Fitting a minibinder to a SnoaL-like domain-containing protein

The site on this target, a SnoaL-like domain-containing protein, posed a problem of mixed chemistry. A helical surface placed small nonpolar side chains among charged ones, while the neighboring strands and loops presented aromatic rings and several arginines. A binder had to cover the nonpolar patches while accommodating the charges around them.

Target sequence: MGTPVAAVRKVTAEDYVDILSFYARQMHLLDGLRLEEYADTFTPDGVVDHAHRGERVAGREAMLASMRAALPRYRGVVVRHWFDHLVIEPSGDGWQVTYYSLVTRTDAAGKVEFEPTFTVRDELVRDADGRIRTRSRVIHRDKPDA

Starting binder sequence: SDEELKEFKELIEDFVTDLALEVLEVIRNGKDDDDSDEEIEAIEDAYYEKFEKIYKFAEDENSDDMLELIRDRFSIY

Every complex described here was modeled, and every binding outcome is a prediction from those models rather than a measurement.

The binder had 77 residues, forming three helices and a short tail. Its first two helices lay against the target's helical surface, its third faced a group of arginines, and its tail reached the strands. Each trial made one or two replacements in the best design so far and was judged against that design.

Trial 1 made L67Y in the binder's third helix, where Leu67 had no lasting contact with the target. The replacement was predicted to weaken binding and was dropped. The tyrosine found no partner either, and binder Phe15 lost contact with target Pro72. The larger ring may have disturbed the binder's own packing, but the contacts left the cause unclear.

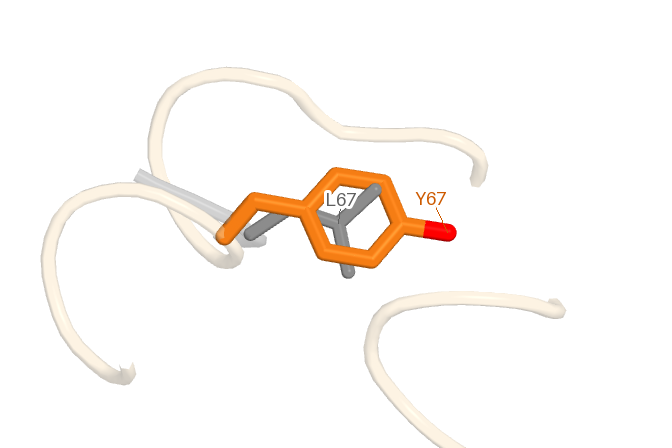
Binder replacement L67Y, with the old side chain gray and the new one orange; target residues, blue in close-ups, are too distant to appear here. In every panel, a dashed line is a polar contact in that particular model; some don't hold up in repeat predictions, and the text doesn't count them.

Trial 2 combined A20I and Y48E. Binder Ala20, in the first helix, grazed target Ala65 and Ala69, while Tyr48, in the second, rested on target Pro72 and Arg75. The pair was predicted to weaken binding greatly and was discarded. The isoleucine met target Ala65, Ser66 and Ala69. The glutamate formed a salt bridge with target Arg75, but neither it nor binder Phe15 touched the proline. An exposed ion pair may have been poor compensation for that nonpolar contact, though the isoleucine could also have contributed.

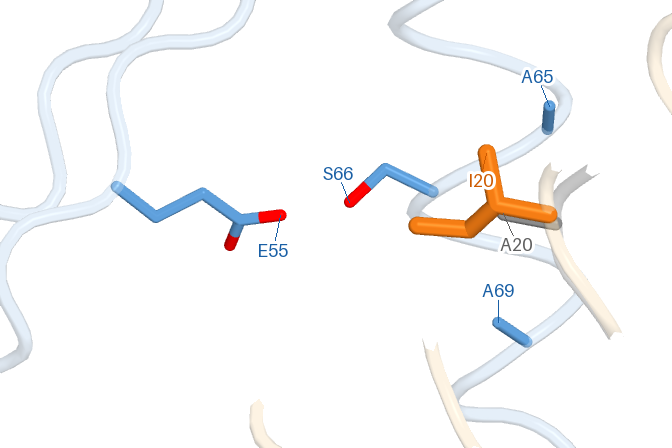
Binder replacement A20I beside target Glu55, Ala65, Ser66 and Ala69.

Trial 3 made Y77W at the tip of the binder's tail. Tyr77 lay among target His81, Phe83, Ser101, Phe118 and Ile139, with a hydrogen bond to that serine and a backbone hydrogen bond to target Tyr38. Predicted binding was essentially unchanged, so tyrosine stayed. Tryptophan lost those bonds but additionally reached target His50, Val120 and Arg137, perhaps trading polar contact for buried surface.

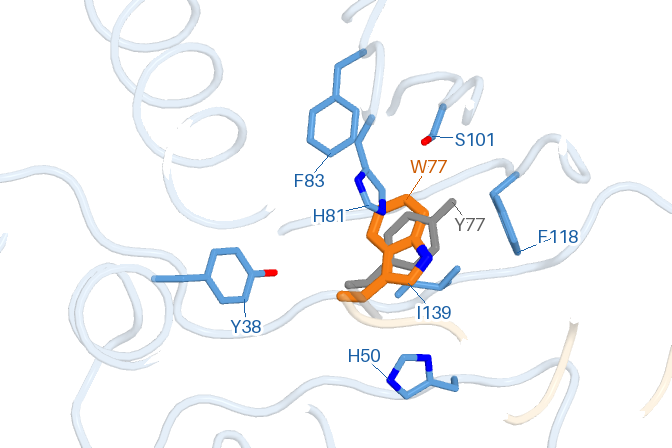
Binder replacement Y77W among target Tyr38, His50, His81, Phe83, Ser101, Phe118 and Ile139.

Trial 4 made V23W in the binder's first helix, where Val23 touched target Ala65 and Arg68. This was predicted to leave binding about the same and was not kept. Tryptophan retained both neighbors and hydrogen-bonded to the arginine's backbone. However, binder Phe15 and Ile40 lost their target contacts, so gains and losses may have canceled.

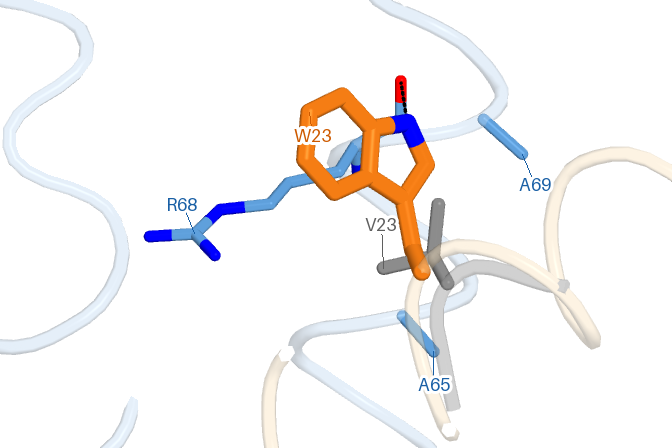
Binder replacement V23W with target Ala65, Arg68 and Ala69.

Trial 5 made Y77T, removing the binder ring that sat among the aromatic residues of the target's strands. Little change in binding was predicted, and tyrosine again remained. Threonine kept only the backbone hydrogen bond to target Tyr38 and contact with target Ile139. Since both a larger and a smaller residue were tolerated, this side chain probably contributed less than its many neighbors suggested.

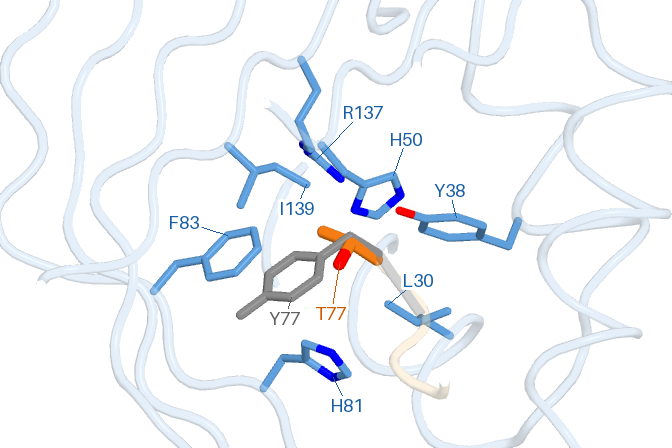
Binder replacement Y77T with nearby target residues, including Tyr38, His81, Phe83 and Ile139.

Trial 6 paired A20W with Y48D, replacing the binder alanine near target Ala65 and Ala69 and the tyrosine against target Pro72 and Arg75. Binding was predicted to weaken, and neither was retained. The tryptophan lay against target Ala62, Ala65 and Ser66, hydrogen-bonding to the backbone of the first. The aspartate paired with target Arg75 but left the proline, and binder Asp45 lost its bridge to that arginine. One salt bridge may simply have displaced another, although the effects of the two replacements could not be separated.

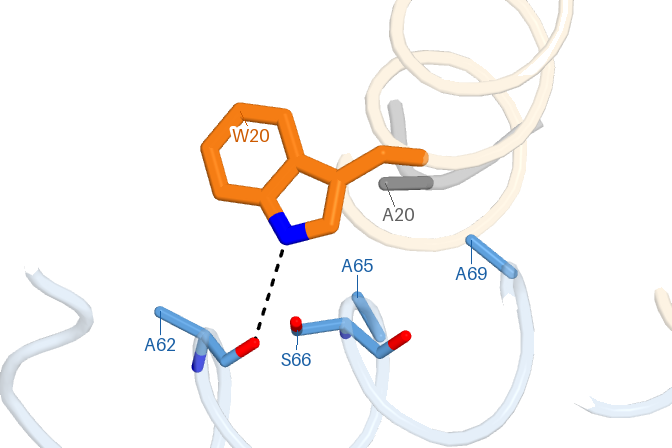
Binder replacement A20W beside target Ala62, Ala65, Ser66 and Ala69.

Trial 7 made E68D in the binder's third helix, where Glu68 leaned on target Arg141 and formed a salt bridge with it. The replacement was predicted to strengthen binding and became part of the best design so far. Aspartate, shorter by one methylene, preserved the bridge. Binder Asp72 and Ser75 gained hydrogen bonds to target His52 and Arg53, respectively, and the backbone hydrogen bond of binder Phe74 moved from target Arg73 to Tyr74. The shorter acid plausibly let this whole segment settle more favorably.

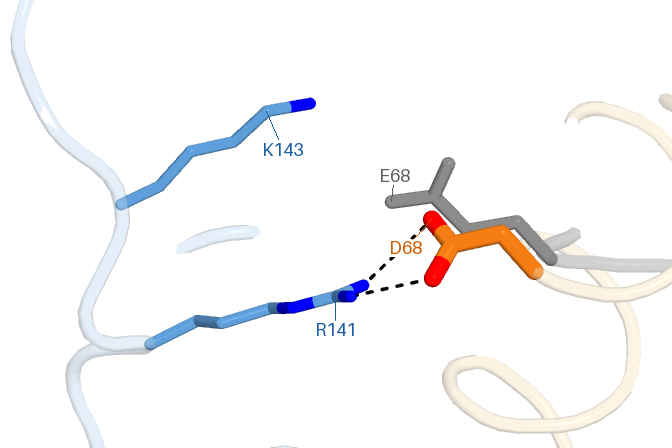
Binder replacement E68D with target Arg141 and Lys143.

Trial 8 introduced A46K and F51Y in the binder's second helix. Ala46 had no persistent target contact, whereas Phe51 lay against target Pro72 and Arg73. Together they were predicted to strengthen binding, and both were carried forward with E68D. Tyrosine preserved the ring contacts and added a hydrogen bond to target Arg73, while the lysine stayed out of the interface. Salt bridges also appeared from binder Asp68 to target Lys143 and from binder Asp72 to target Arg53. The added hydroxyl offered a plausible explanation, but an indirect effect of the lysine could not be excluded.

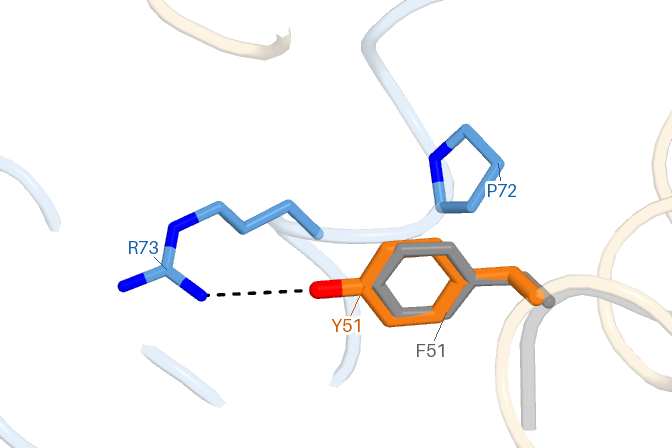
Binder replacement F51Y against target Pro72 and Arg73.

Trial 9 made I70Q and R73Y in the binder's third helix. Ile70 only brushed target Arg73. The binder's own Arg73 formed a salt bridge with target Glu55 and a backbone hydrogen bond to target Arg53, despite the like charge. A large weakening of binding was predicted, and the pair was set aside. The tyrosine still touched target Arg53 but lost both polar interactions, and the glutamine remained marginal. Relieving the repulsion may not have repaid those losses, and removing the nonpolar isoleucine may have added to the cost.

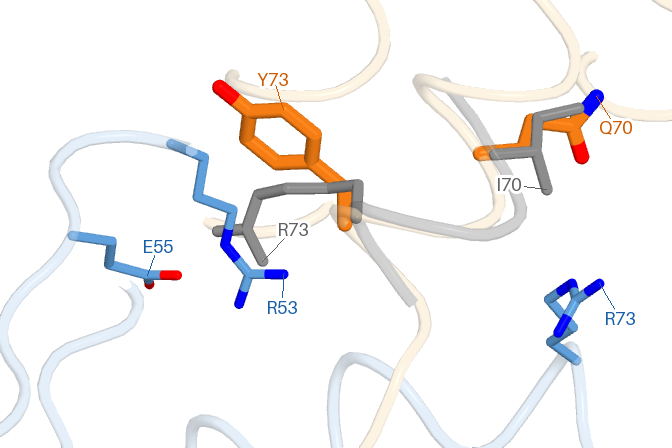
Binder replacements R73Y and I70Q with target Arg53, Glu55 and Arg73.

Trial 10 combined I40E and D72Q. Binder Ile40, in the second helix, touched target Arg68. Binder Asp72 bridged target Arg53 and Arg141 and hydrogen-bonded to target His52. The combination was predicted to weaken binding sharply and was dropped. The glutamate paired with target Arg68 but sat near the like charge of target Glu36. The neutral glutamine hydrogen-bonded to target Arg141 and could form no salt bridges. Less favorable electrostatics at either position could have explained the result.

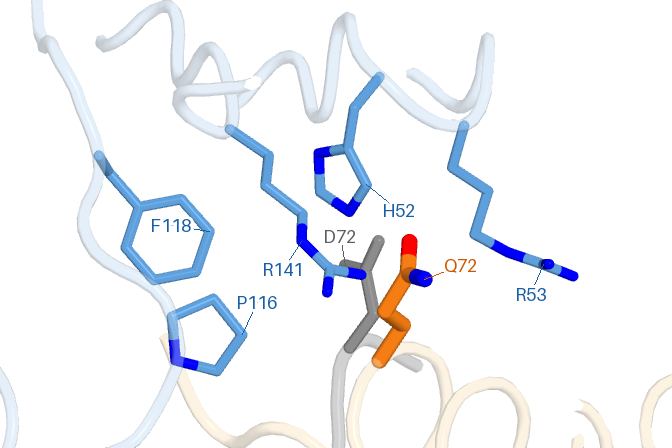
Binder replacement D72Q among target His52, Arg53, Pro116, Phe118 and Arg141.

Trial 11 made F15L and Y48F. Both original binder rings touched target Pro72, and Tyr48 also met target Arg75. These replacements were predicted to weaken binding and were not adopted. Phenylalanine kept the tyrosine's partners, but the leucine, in the first helix, no longer reached the target. Reduced cover of the proline was a likely cause, though the missing hydroxyl might also have mattered.

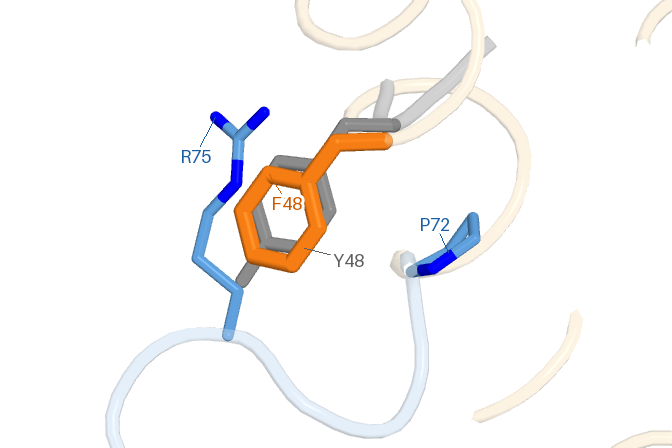
Binder replacement Y48F beside target Pro72 and Arg75.

Trial 12 joined D45L with Y48E. Binder Asp45 formed a salt bridge with target Arg75, and binder Tyr48 lay across that arginine and target Pro72. Binding was predicted to weaken greatly, so both original residues stayed. The leucine made no lasting contact, and the glutamate touched the arginine without a salt bridge. The proline lost contact with binder positions 15, 19 and 48, suggesting that the whole patch had loosened.

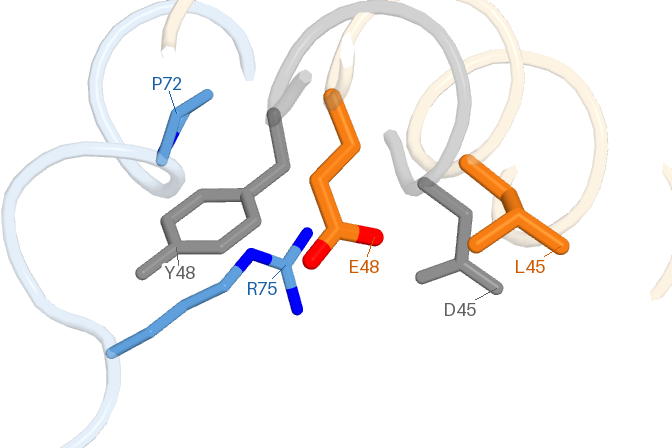
Binder replacements Y48E and D45L with target Pro72 and Arg75.

Trial 13 made L19V and R28H in the binder's first helix. Leu19 covered target Ala69 and Pro72, and Arg28 formed a salt bridge with target Glu61. The pair was predicted to weaken binding severely and was rejected. The variant could not be placed reliably on the target, so its contacts were unknown. Valine has less reach than leucine and histidine is mostly uncharged, and either difference might have removed an anchor.

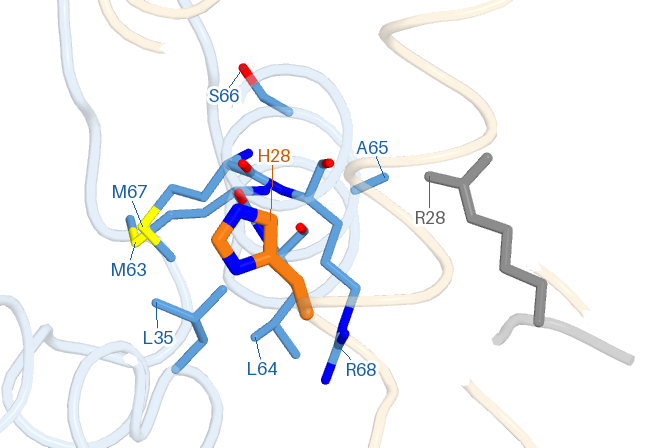
Binder replacement R28H, with the variant overlaid on the earlier design's pose, near target Leu35 and Met63 through Arg68.

Trial 14 combined E44R and Y48V in the binder's second helix. Glu44 paired with target Arg68, while Tyr48 rested on target Pro72 and Arg75. The prediction was much weaker binding, and neither was kept. Valine retained the tyrosine's neighbors, while the new arginine touched target Leu71 and approached the positive target Arg75. Binder Val23 and Ile27 also lost contacts. The charge reversal, the smaller side chain at position 48, or both may have shifted the helices.

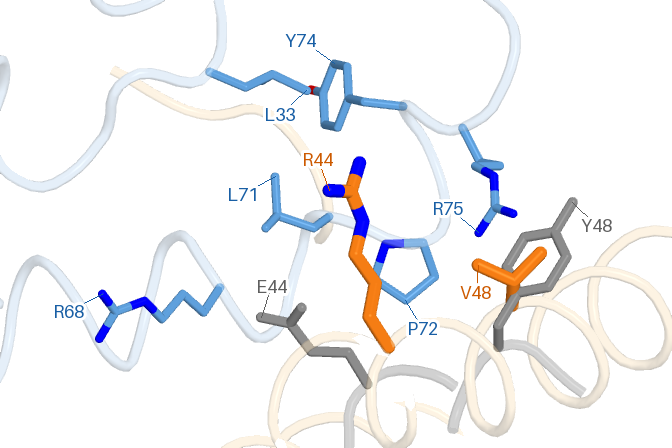
Binder replacements Y48V and E44R with target residues including Arg68, Leu71, Pro72 and Arg75.

Trial 15 made I70W alone, at the binder isoleucine that lightly touched target Arg73. It was predicted to weaken binding greatly and was discarded. Tryptophan made equally little contact, yet binder Phe15 and Leu19 left target Pro72, and the hydrogen bond from binder Tyr51 moved to the backbone of target Arg73. The damage was probably indirect, with the bulky ring altering how the binder's helices fitted together.

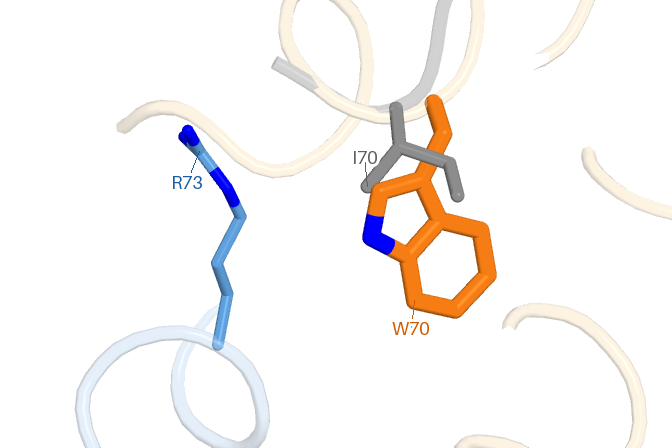
Binder replacement I70W near target Arg73.

Trial 16 made R71Y and D72M in the binder's third helix. Arg71 touched target Pro116 and lay near target Arg73, while Asp72 engaged target His52, Arg53 and Arg141. Binding was predicted to weaken severely, and the pair was dropped. Modeling gave no trustworthy arrangement from which to read new contacts. Loss of the aspartate's charge would have been consistent with trial 10, but neither trial changed that residue alone.

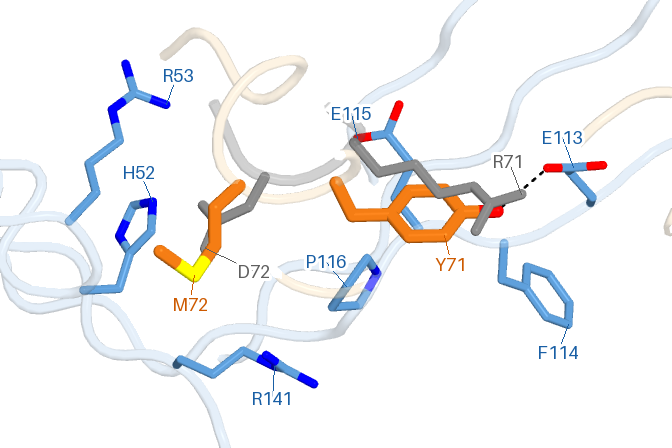
Binder replacements D72M and R71Y with target residues including His52, Arg53, Glu115, Pro116 and Arg141.

The best design overall came from trial 8 and carried A46K, F51Y and E68D. Together these were predicted to strengthen binding greatly over the start, and the interface was modeled with confidence.

Final binder sequence: SDEELKEFKELIEDFVTDLALEVLEVIRNGKDDDDSDEEIEAIEDKYYEKYEKIYKFAEDENSDDMLDLIRDRFSIY

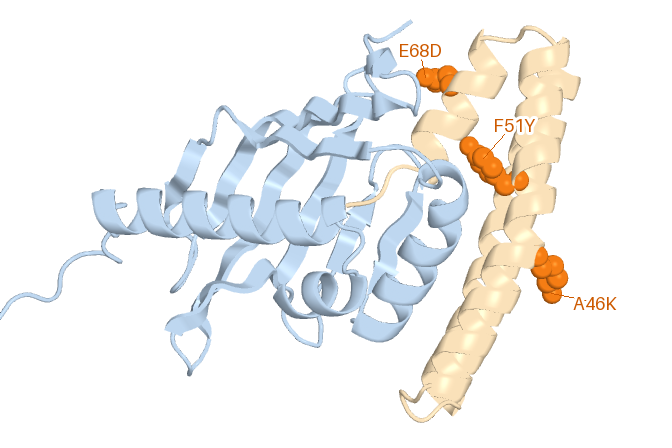
The final complex, with the target pale blue, the binder pale orange and the side chains changed by A46K, F51Y and E68D as orange spheres.

On the helical surface, the predictions favored enclosing target Pro72 with large nonpolar or aromatic side chains, supplied by binder Phe15, Leu19, Tyr48 and Tyr51, the last also offering a hydrogen bond. Complementary charges bordered this patch, with binder Arg28, Glu44 and Asp45 facing target Glu61, Arg68 and Arg75, respectively. Near target Arg141, the clearest preference was for aspartate over glutamate at binder position 68. Paired replacements also supported keeping binder Asp72 between target Arg53 and Arg141, and binder Arg73 opposite target Glu55.

Extra bulk at binder positions 23 and 77 brought no predicted gain. The predictions argued against large rings at binder positions 67 and 70, even though these scarcely met the target. They also disfavored combinations that replaced binder Tyr48, uncovered the target's proline, or removed or reversed a charge that already had a partner.